Nanobody design against a Variovorax DUF5329 domain-containing protein

Target sequence: MNLIRFLQRLLATTAVALCVAGLAYATPSPSEQKVIETLIERVADHKSMKFMRNGEEHDAAEAARHLRAKYDHFKDKIVTAEDFIRLCGTRSEVTKVPYKVRTANKGTRNSADFLHEELRQVRRQAKV

Starting nanobody, numbered sequentially rather than by an antibody scheme: EVQLVESGGGLVQAGGSLRLSCVASGIIFDDYQMAWYRQPPGNERDWVATIENGKTAYADSVKGRFTVSRDNAKNTLYLQMNSLEPEDTATYYCWDFDRAIWGQGTLVTVSS

In silico complex, binder last:
């Protein structure tokens, strides 16, 4: 996020100051931001999983860093963790190649499917 | 730590050209997603162009005028800017999606 985007968010927030929960832009609520951050942390914790972009394998730490970079890139268009998965965790917007994950016991899967599975677990834990 | 340093900004008349450079202090690989952003005065930082694994993408406002490229031997990302317009006036930033780091920016001013 840069200074100009911050200033424009302040101007839009002033115009939409009536929306106390939020910023005028698509920006996650504090609780949804925590869900997204938890999801990224869970990716980092899958240390035996391989994360594939454009035919290259990356470890969990690299994948988490990349997701955080994509989150920063798309943050003003993200309201929900589902938006985060769609924009950041599904495919490259440049190459159009879907992101994949691979584990020994489940083989290769779409990254989006894996992330939605993790999100369901995160949301269940938040209710408990 | 890896750093990105932009250079090549300056004052140019409308219709002119500039070439920006972004030098990384560490190795950059073809599959790294890297991008140029710009922040016009008083406005938010906007995406300009991205390069990833030999593919490029451009914001509509710069298509046909700007070209992003990289030279991995020099750890350098380039932005060739042609047919510059006053609306292209901004601080231009380099972004590395794999390392989640920004450069410090280089100012481009396009005079009418």

All structures here were modeled, so every effect on binding is a prediction, not a measurement.

The first mutant changed the binder by D31E, T50P and D98T, and what followed for predicted binding was impairment. In the starting design, Asp31 in CDR1 lay against the target's Glu56 and hydrogen-bonded to its His58, Thr50 in CDR2 rested on target Val94, and Asp98 in CDR3 formed a salt bridge with target Arg53. The mutant could not be placed reliably on the target, and no single change could be blamed. The starting design was kept.

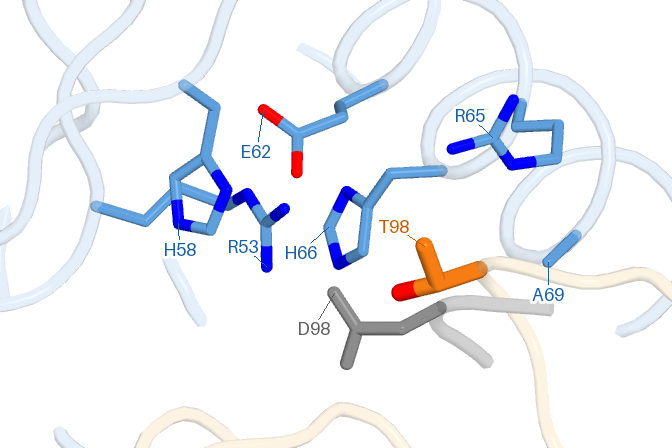
D98T near target Arg53, Arg65 and His66, with the mutant laid onto the earlier pose, the old side chain gray, the new one orange and target residues blue. The close-ups each come from a single predicted structure, whose polar contacts are dashed; only those that persist from model to model count as bonds in the text.

When D31N was introduced alone, the model showed looser binding. The neutral amide left the target's Glu56 and His58, and the residue hydrogen-bonded with target Asn54 instead. The binder shifted, gaining backbone hydrogen bonds from its Phe97 and Asp98 to target Arg53 but losing contacts with target Asn54, Thr95 and His73 through its Asn53, Lys55 and Phe97. Those losses may have outweighed the new bonds.

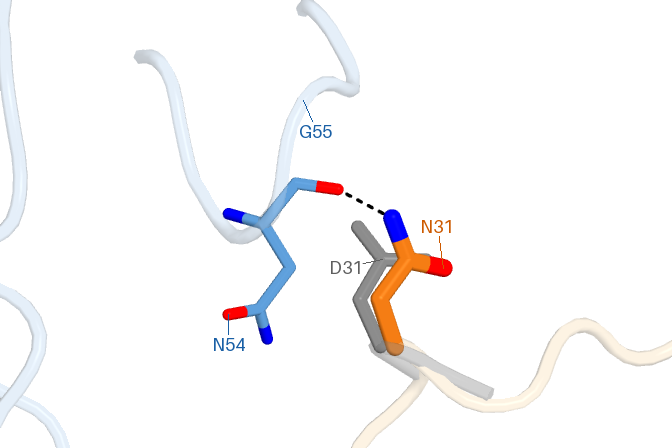
D31N beside target Asn54 and Gly55, with the old binder laid onto the new pose.

For D31L, the prediction amounted to a large setback. Leucine is close to aspartate in size, but its side chain cannot hydrogen-bond to the target's His58 or anything else. No dependable pose emerged, suggesting that a purely aliphatic group suited this polar patch poorly.

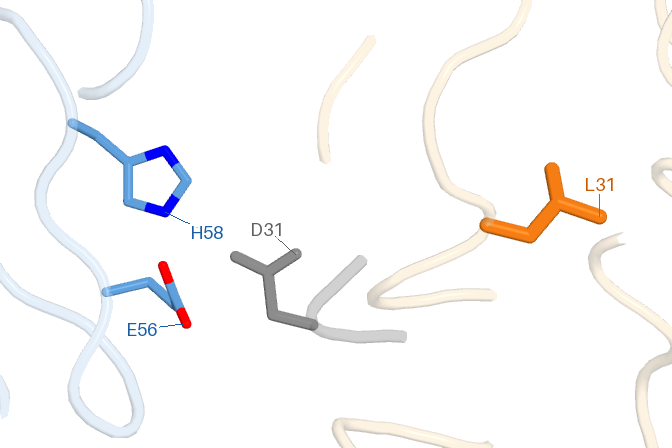
D31L near target Glu56 and His58, with the mutant laid onto the earlier pose.

Our model estimated that N53L boosted binding. Asn53 in the binder's CDR2 had touched only the target's Asn54, whereas leucine kept that contact and also reached Thr95. The branched nonpolar side chain probably covered more surface between these two target loop residues. This mutant became the best design so far.

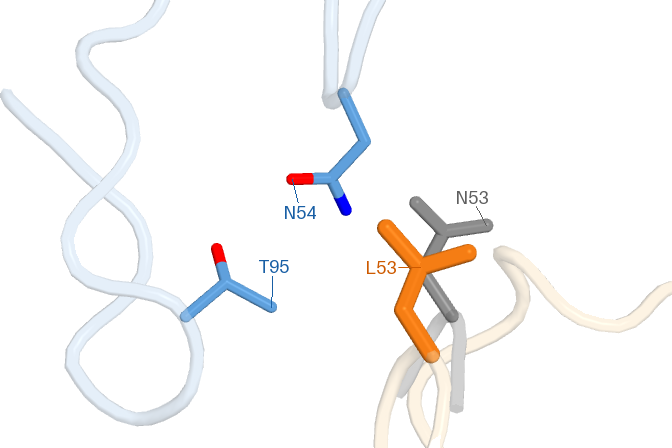
N53L with target Asn54 and Thr95.

The binder was next changed by E52L, and severe impairment of predicted binding followed. Glu52 in CDR2 had hydrogen-bonded to the target's Asn54 and Ser92 while lying against Val94 and Thr95. Leucine could offer nonpolar contact but no side-chain hydrogen bonds, and the model found no convincing placement. The carboxylate therefore appeared to be an anchor.

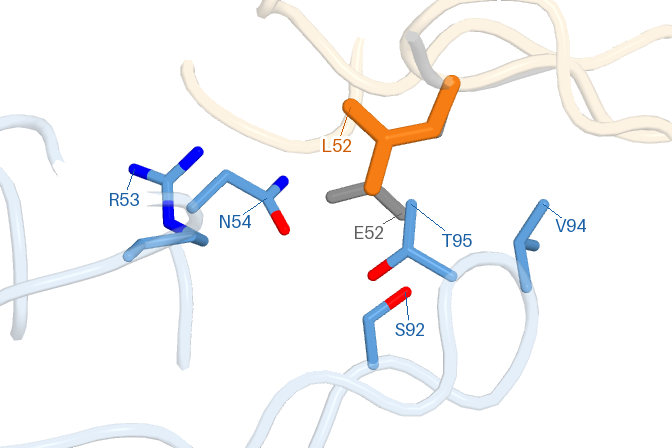
E52L among target Asn54, Ser92, Val94 and Thr95, with the mutant laid onto the earlier pose.

With T50S, K55V and F97L introduced together, modeled binding was much looser. The binder's Ser50, a methyl group short of threonine, only grazed target Val94, although Val55 sat closer to target Val94 and Thr95 than lysine had. In CDR3, Phe97 had covered Ala69, Lys70 and His73 on a target helix, while Leu97 touched His66, Ala69 and Lys70. Framework Trp47 also lost target His73. The weakened hold on that histidine may have mattered, but the changes were not tested separately.

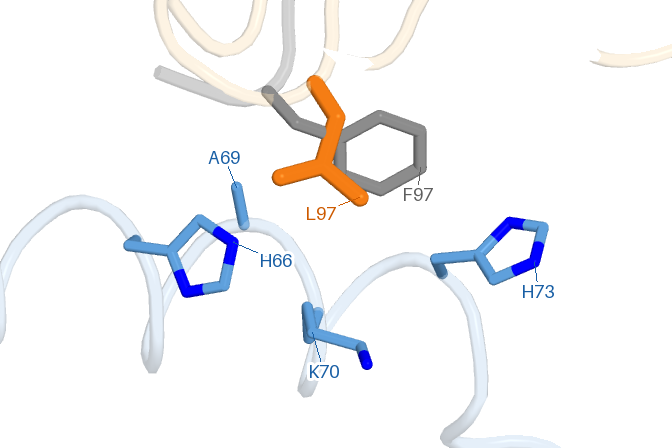
F97L against target His66, Ala69, Lys70 and His73.

A100G came out as a neutral change in predicted binding. Ala100 in the binder's CDR3 had only brushed the target's Arg65, and glycine was just as marginally in touch with target Ala69. The methyl group seemed to contribute little, and the best design so far kept its alanine.

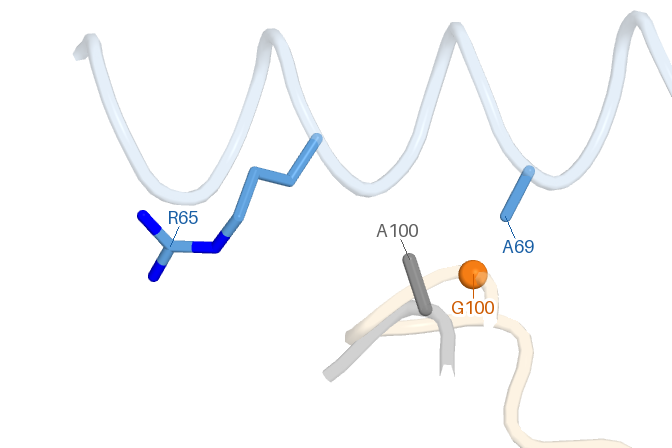
A100G near target Arg65 and Ala69.

Our model estimated that D31N, now made alongside the binder's Leu53, strengthened binding. Asp31 in this background simply lay against the target's Glu56. Asn31 hydrogen-bonded to Glu56, and also nestled against target Asn54 with hydrogen bonds involving the backbone. Removing a negative charge beside a glutamate plausibly helped. The same change had hurt earlier, when the binder shifted, so its value apparently depended on the residue at binder position 53. It was carried forward.

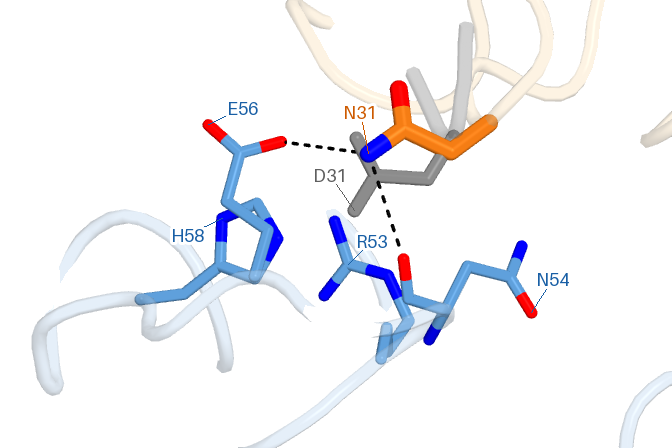
D31N with target Arg53, Asn54, Glu56 and His58.

The binder was then changed by Q33L, with heavy impairment of binding as the computed result. Gln33 in CDR1 had hydrogen-bonded to the target's Lys70 and Glu93, which an amide can do because it both accepts and donates. Leucine does neither, and the mutant had no trustworthy pose. A nonpolar group between those charged residues was probably costly.

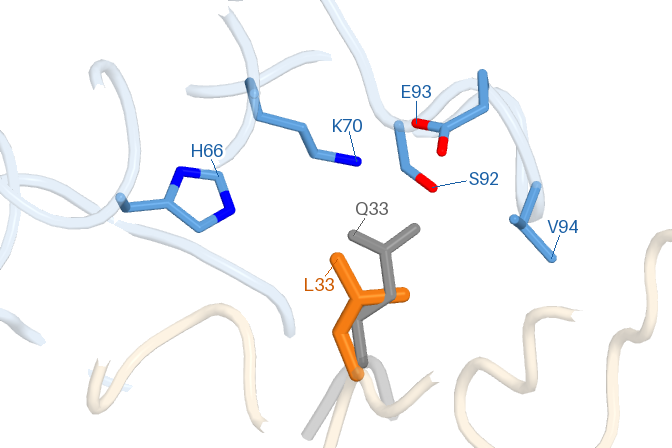
Q33L near target Lys70, Ser92 and Glu93, with the mutant laid onto the earlier pose.

On introducing F97Y, we saw far looser predicted binding. The binder's Phe97 had lain across target Ala69, Lys70 and His73. Tyrosine adds only a hydroxyl, yet the complex could no longer be modeled with confidence. The site may have lacked room or a partner for that group, though no contacts were available to confirm this.

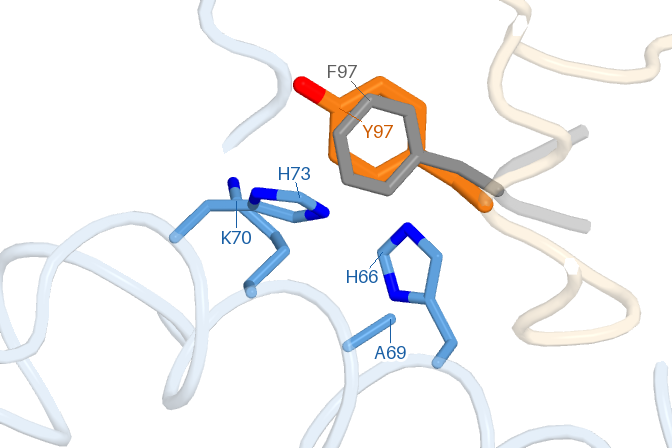
F97Y with target His66, Ala69, Lys70 and His73.

The modeled verdict on T50A, L53R and D98F together was a major setback. The binder's new Arg53 hydrogen-bonded to the backbone of target Asn54 and formed a salt bridge with target Glu56, but gave up leucine's contact with Thr95. The binder's Ala50 scarcely reached target Val94, and Phe98 only skimmed target Arg65, losing aspartate's salt bridge to the target's Arg53. The pose shifted and CDR1 picked up contacts, but these gains evidently did not compensate. The cost could not be assigned to one change.

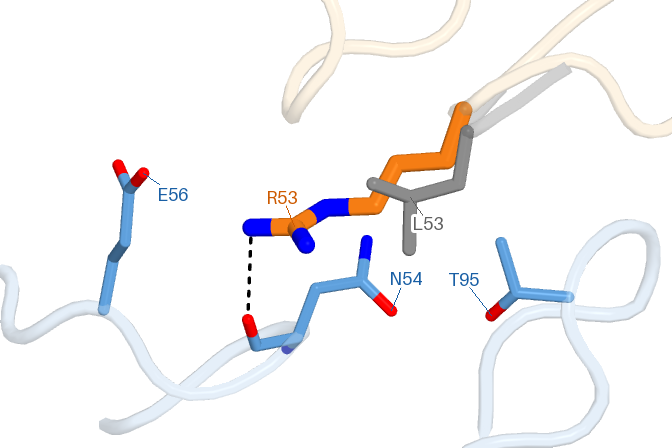
L53R with target Asn54, Glu56 and Thr95.

Our model estimated that A57L enhanced binding. Ala57 in the binder's CDR2 had hardly reached the target's Val94, while the longer leucine settled against both Glu93 and Val94. The binder's Asn31 lost its close fit against target Asn54, and Gln33 its hydrogen bond to Glu93, but better nonpolar coverage of the valine probably outweighed this. The mutant became the best design so far.

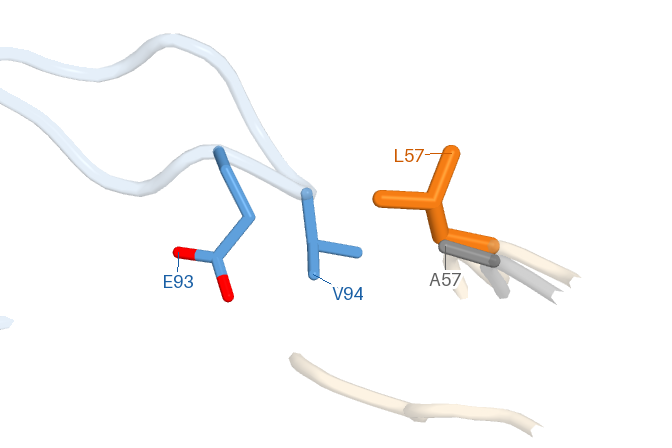
A57L against target Glu93 and Val94.

Changing the binder by T50V brought marked impairment of predicted binding. Valine resembles threonine in shape and still touched the target's Val94, but the binder adopted a different pose. That contact alone did not explain the result. Threonine's hydroxyl may have helped hold the binder's local structure, together with a methyl group that reached the target.

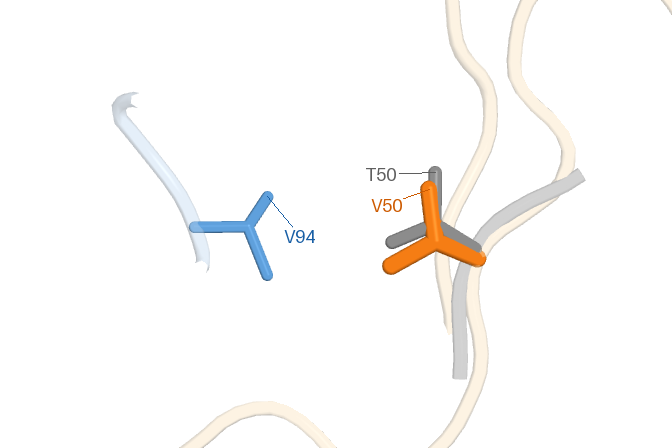
T50V beside target Val94, with the old binder laid onto the new pose.

When L53A was introduced, computed binding became much looser. The binder's Leu53 had spanned target Asn54 and Thr95, whereas alanine made only a faint contact with Thr95. The binder's Asn31 also lost its backbone hydrogen bond to Asn54, although Gln33 regained its bond to target Glu93. Leucine's bulk thus seemed both to fill space and to steady the neighboring CDR1 contact.

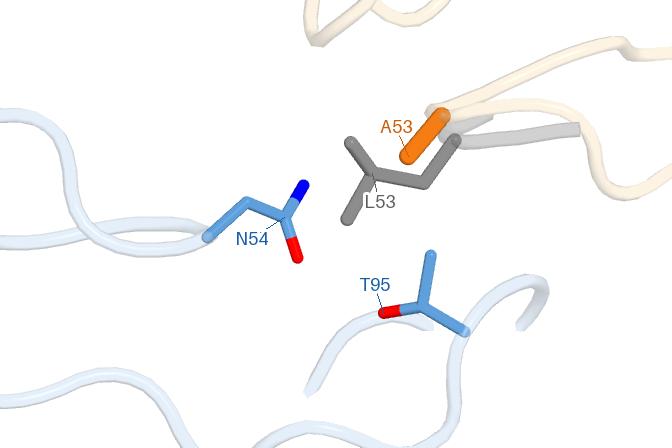
L53A with target Asn54 and Thr95.

For N31Y, W95I and D98Y combined, the prediction was an improvement. The binder's Tyr31 kept the backbone hydrogen bond to target Asn54 and leaned on Glu56 instead of hydrogen-bonding to it. In CDR3, Ile95 made no lasting target contact, where tryptophan had touched Ala69. Tyr98 traded the salt bridge with target Arg53 for broad contact with Arg53, His66 and Tyr99, plus a hydrogen bond to that tyrosine. The binder's Gln33 also gained a hydrogen bond to target Ser92. This mutant alone could not apportion the credit, and all three changes were carried forward.

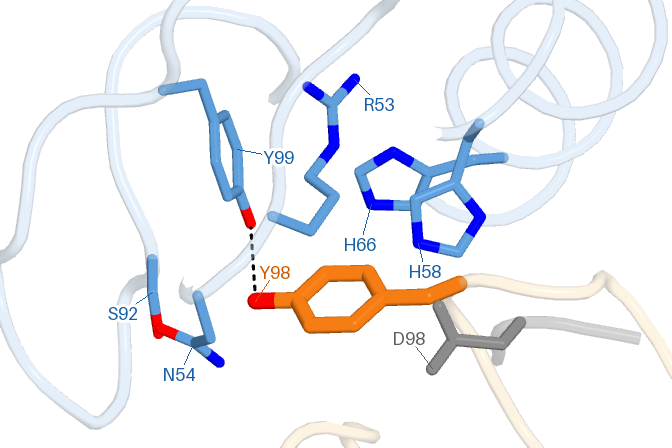
D98Y among target Arg53, His66 and Tyr99.

Our model estimated that Y98R greatly diminished binding. The change removed the binder's ring from among the target's Arg53, His66 and Tyr99, and no reliable pose was found. A flexible, positively charged side chain was probably repelled by Arg53 and unable to reproduce the ring's fit.

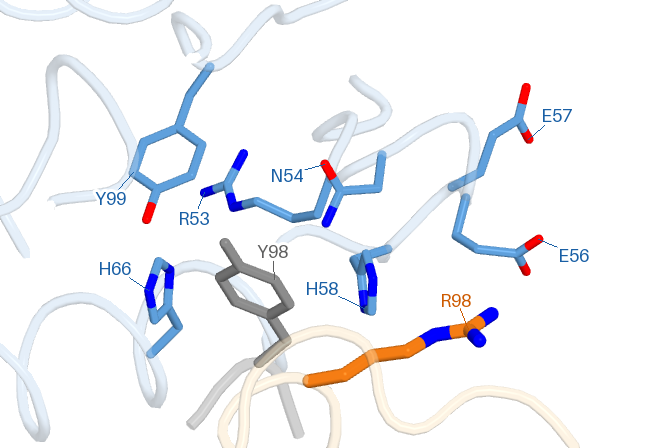
Y98R near target Arg53, His66 and Tyr99, with the mutant laid onto the earlier pose.

The binder was changed by the reversion Y98D, and what followed was impairment of modeled binding. Aspartate restored the salt bridge with target Arg53 but abandoned His66 and Tyr99. The binder's Gln33 lost its bond to target Ser92, and framework Glu44 left its salt bridge with target Lys75 and approached the like-charged Asp76. Framework Tyr37 did gain contact with target His73. This single change showed that tyrosine was favored over aspartate here, probably for its wider contact.

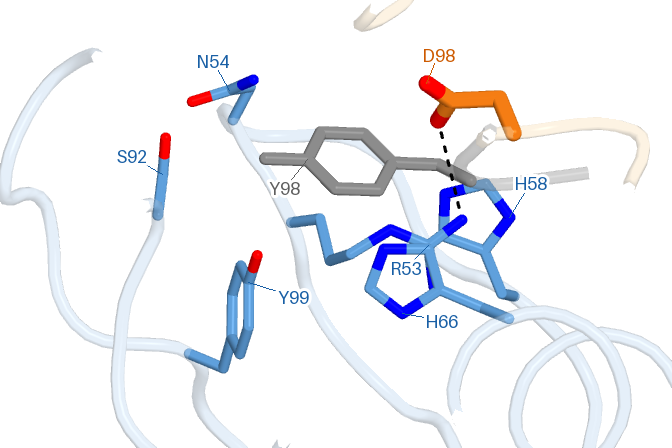
Y98D with target Arg53, His66 and Tyr99.

With Y32K introduced, predicted binding was far looser. Tyr32 in the binder's CDR1 had rested against the target's His58, and lysine formed a salt bridge with target Glu56 instead. Hydrogen bonds from binder Gln33 to target Lys70 and from binder Tyr98 to target Tyr99 disappeared. The new charge pair apparently could not replace a ring that may also have helped position the rest of the interface.

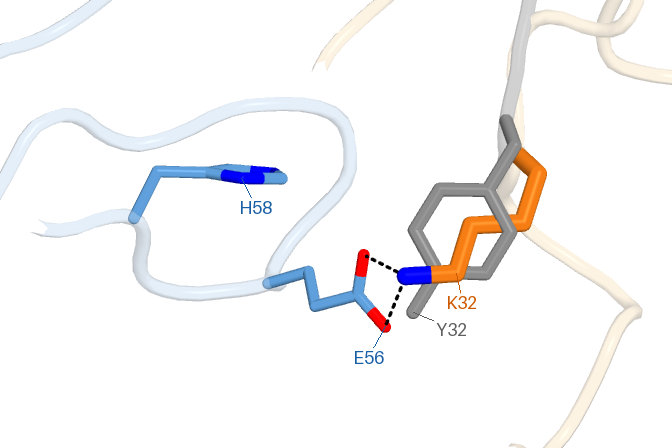
Y32K with target Glu56 and His58.

The best design overall was the one produced by N31Y, W95I and D98Y. It differed from the start by D31Y, N53L, A57L, W95I and D98Y, had a confidently modeled interface, and was predicted to bind far better than the starting nanobody.

Final sequence: EVQLVESGGGLVQAGGSLRLSCVASGIIFDYYQMAWYRQPPGNERDWVATIELGKTLYADSVKGRFTVSRDNAKNTLYLQMNSLEPEDTATYYCIDFYRAIWGQGTLVTVSS

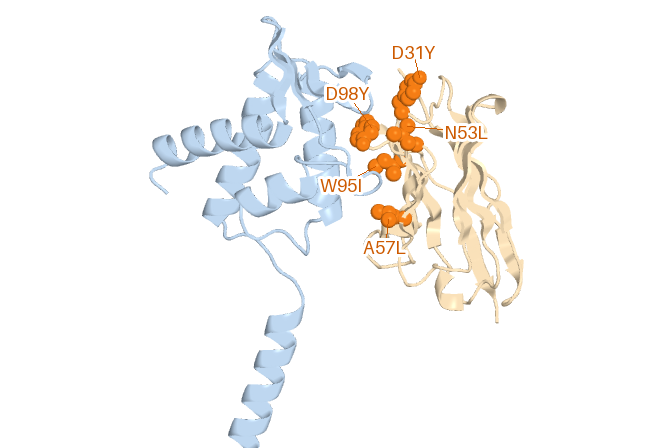
The whole final complex, with the target pale blue, the binder pale orange and side chains that differ from the start shown as orange spheres.

The predictions favored a binder that gripped the target's Asn54 and its Ser92 to Thr95 loop with polar anchors surrounded by nonpolar contact. The binder's Glu52 and Gln33 supplied hydrogen bonds, leucines at positions 53 and 57 covered the loop, and Thr50 sat against target Val94. Aromatic rings were favored elsewhere: binder Phe97 on the helix carrying Ala69, Lys70 and His73, Tyr98 among target Arg53, His66 and Tyr99, and Tyr32 on target His58. Framework Tyr37 and Trp47 met target His73 and Glu44 paired with target Lys75, though none was varied. Binder position 31 depended on context, taking asparagine once Leu53 was present and tyrosine as part of a combination, while position 100 tolerated glycine.

The predictions argued against leucine at binder positions 31, 33 and 52, against shrinking Leu53, and against even the small steps from Thr50 to valine and Phe97 to tyrosine. They also disfavored trading the rings at positions 32 and 98 for charged side chains, even when a salt bridge formed.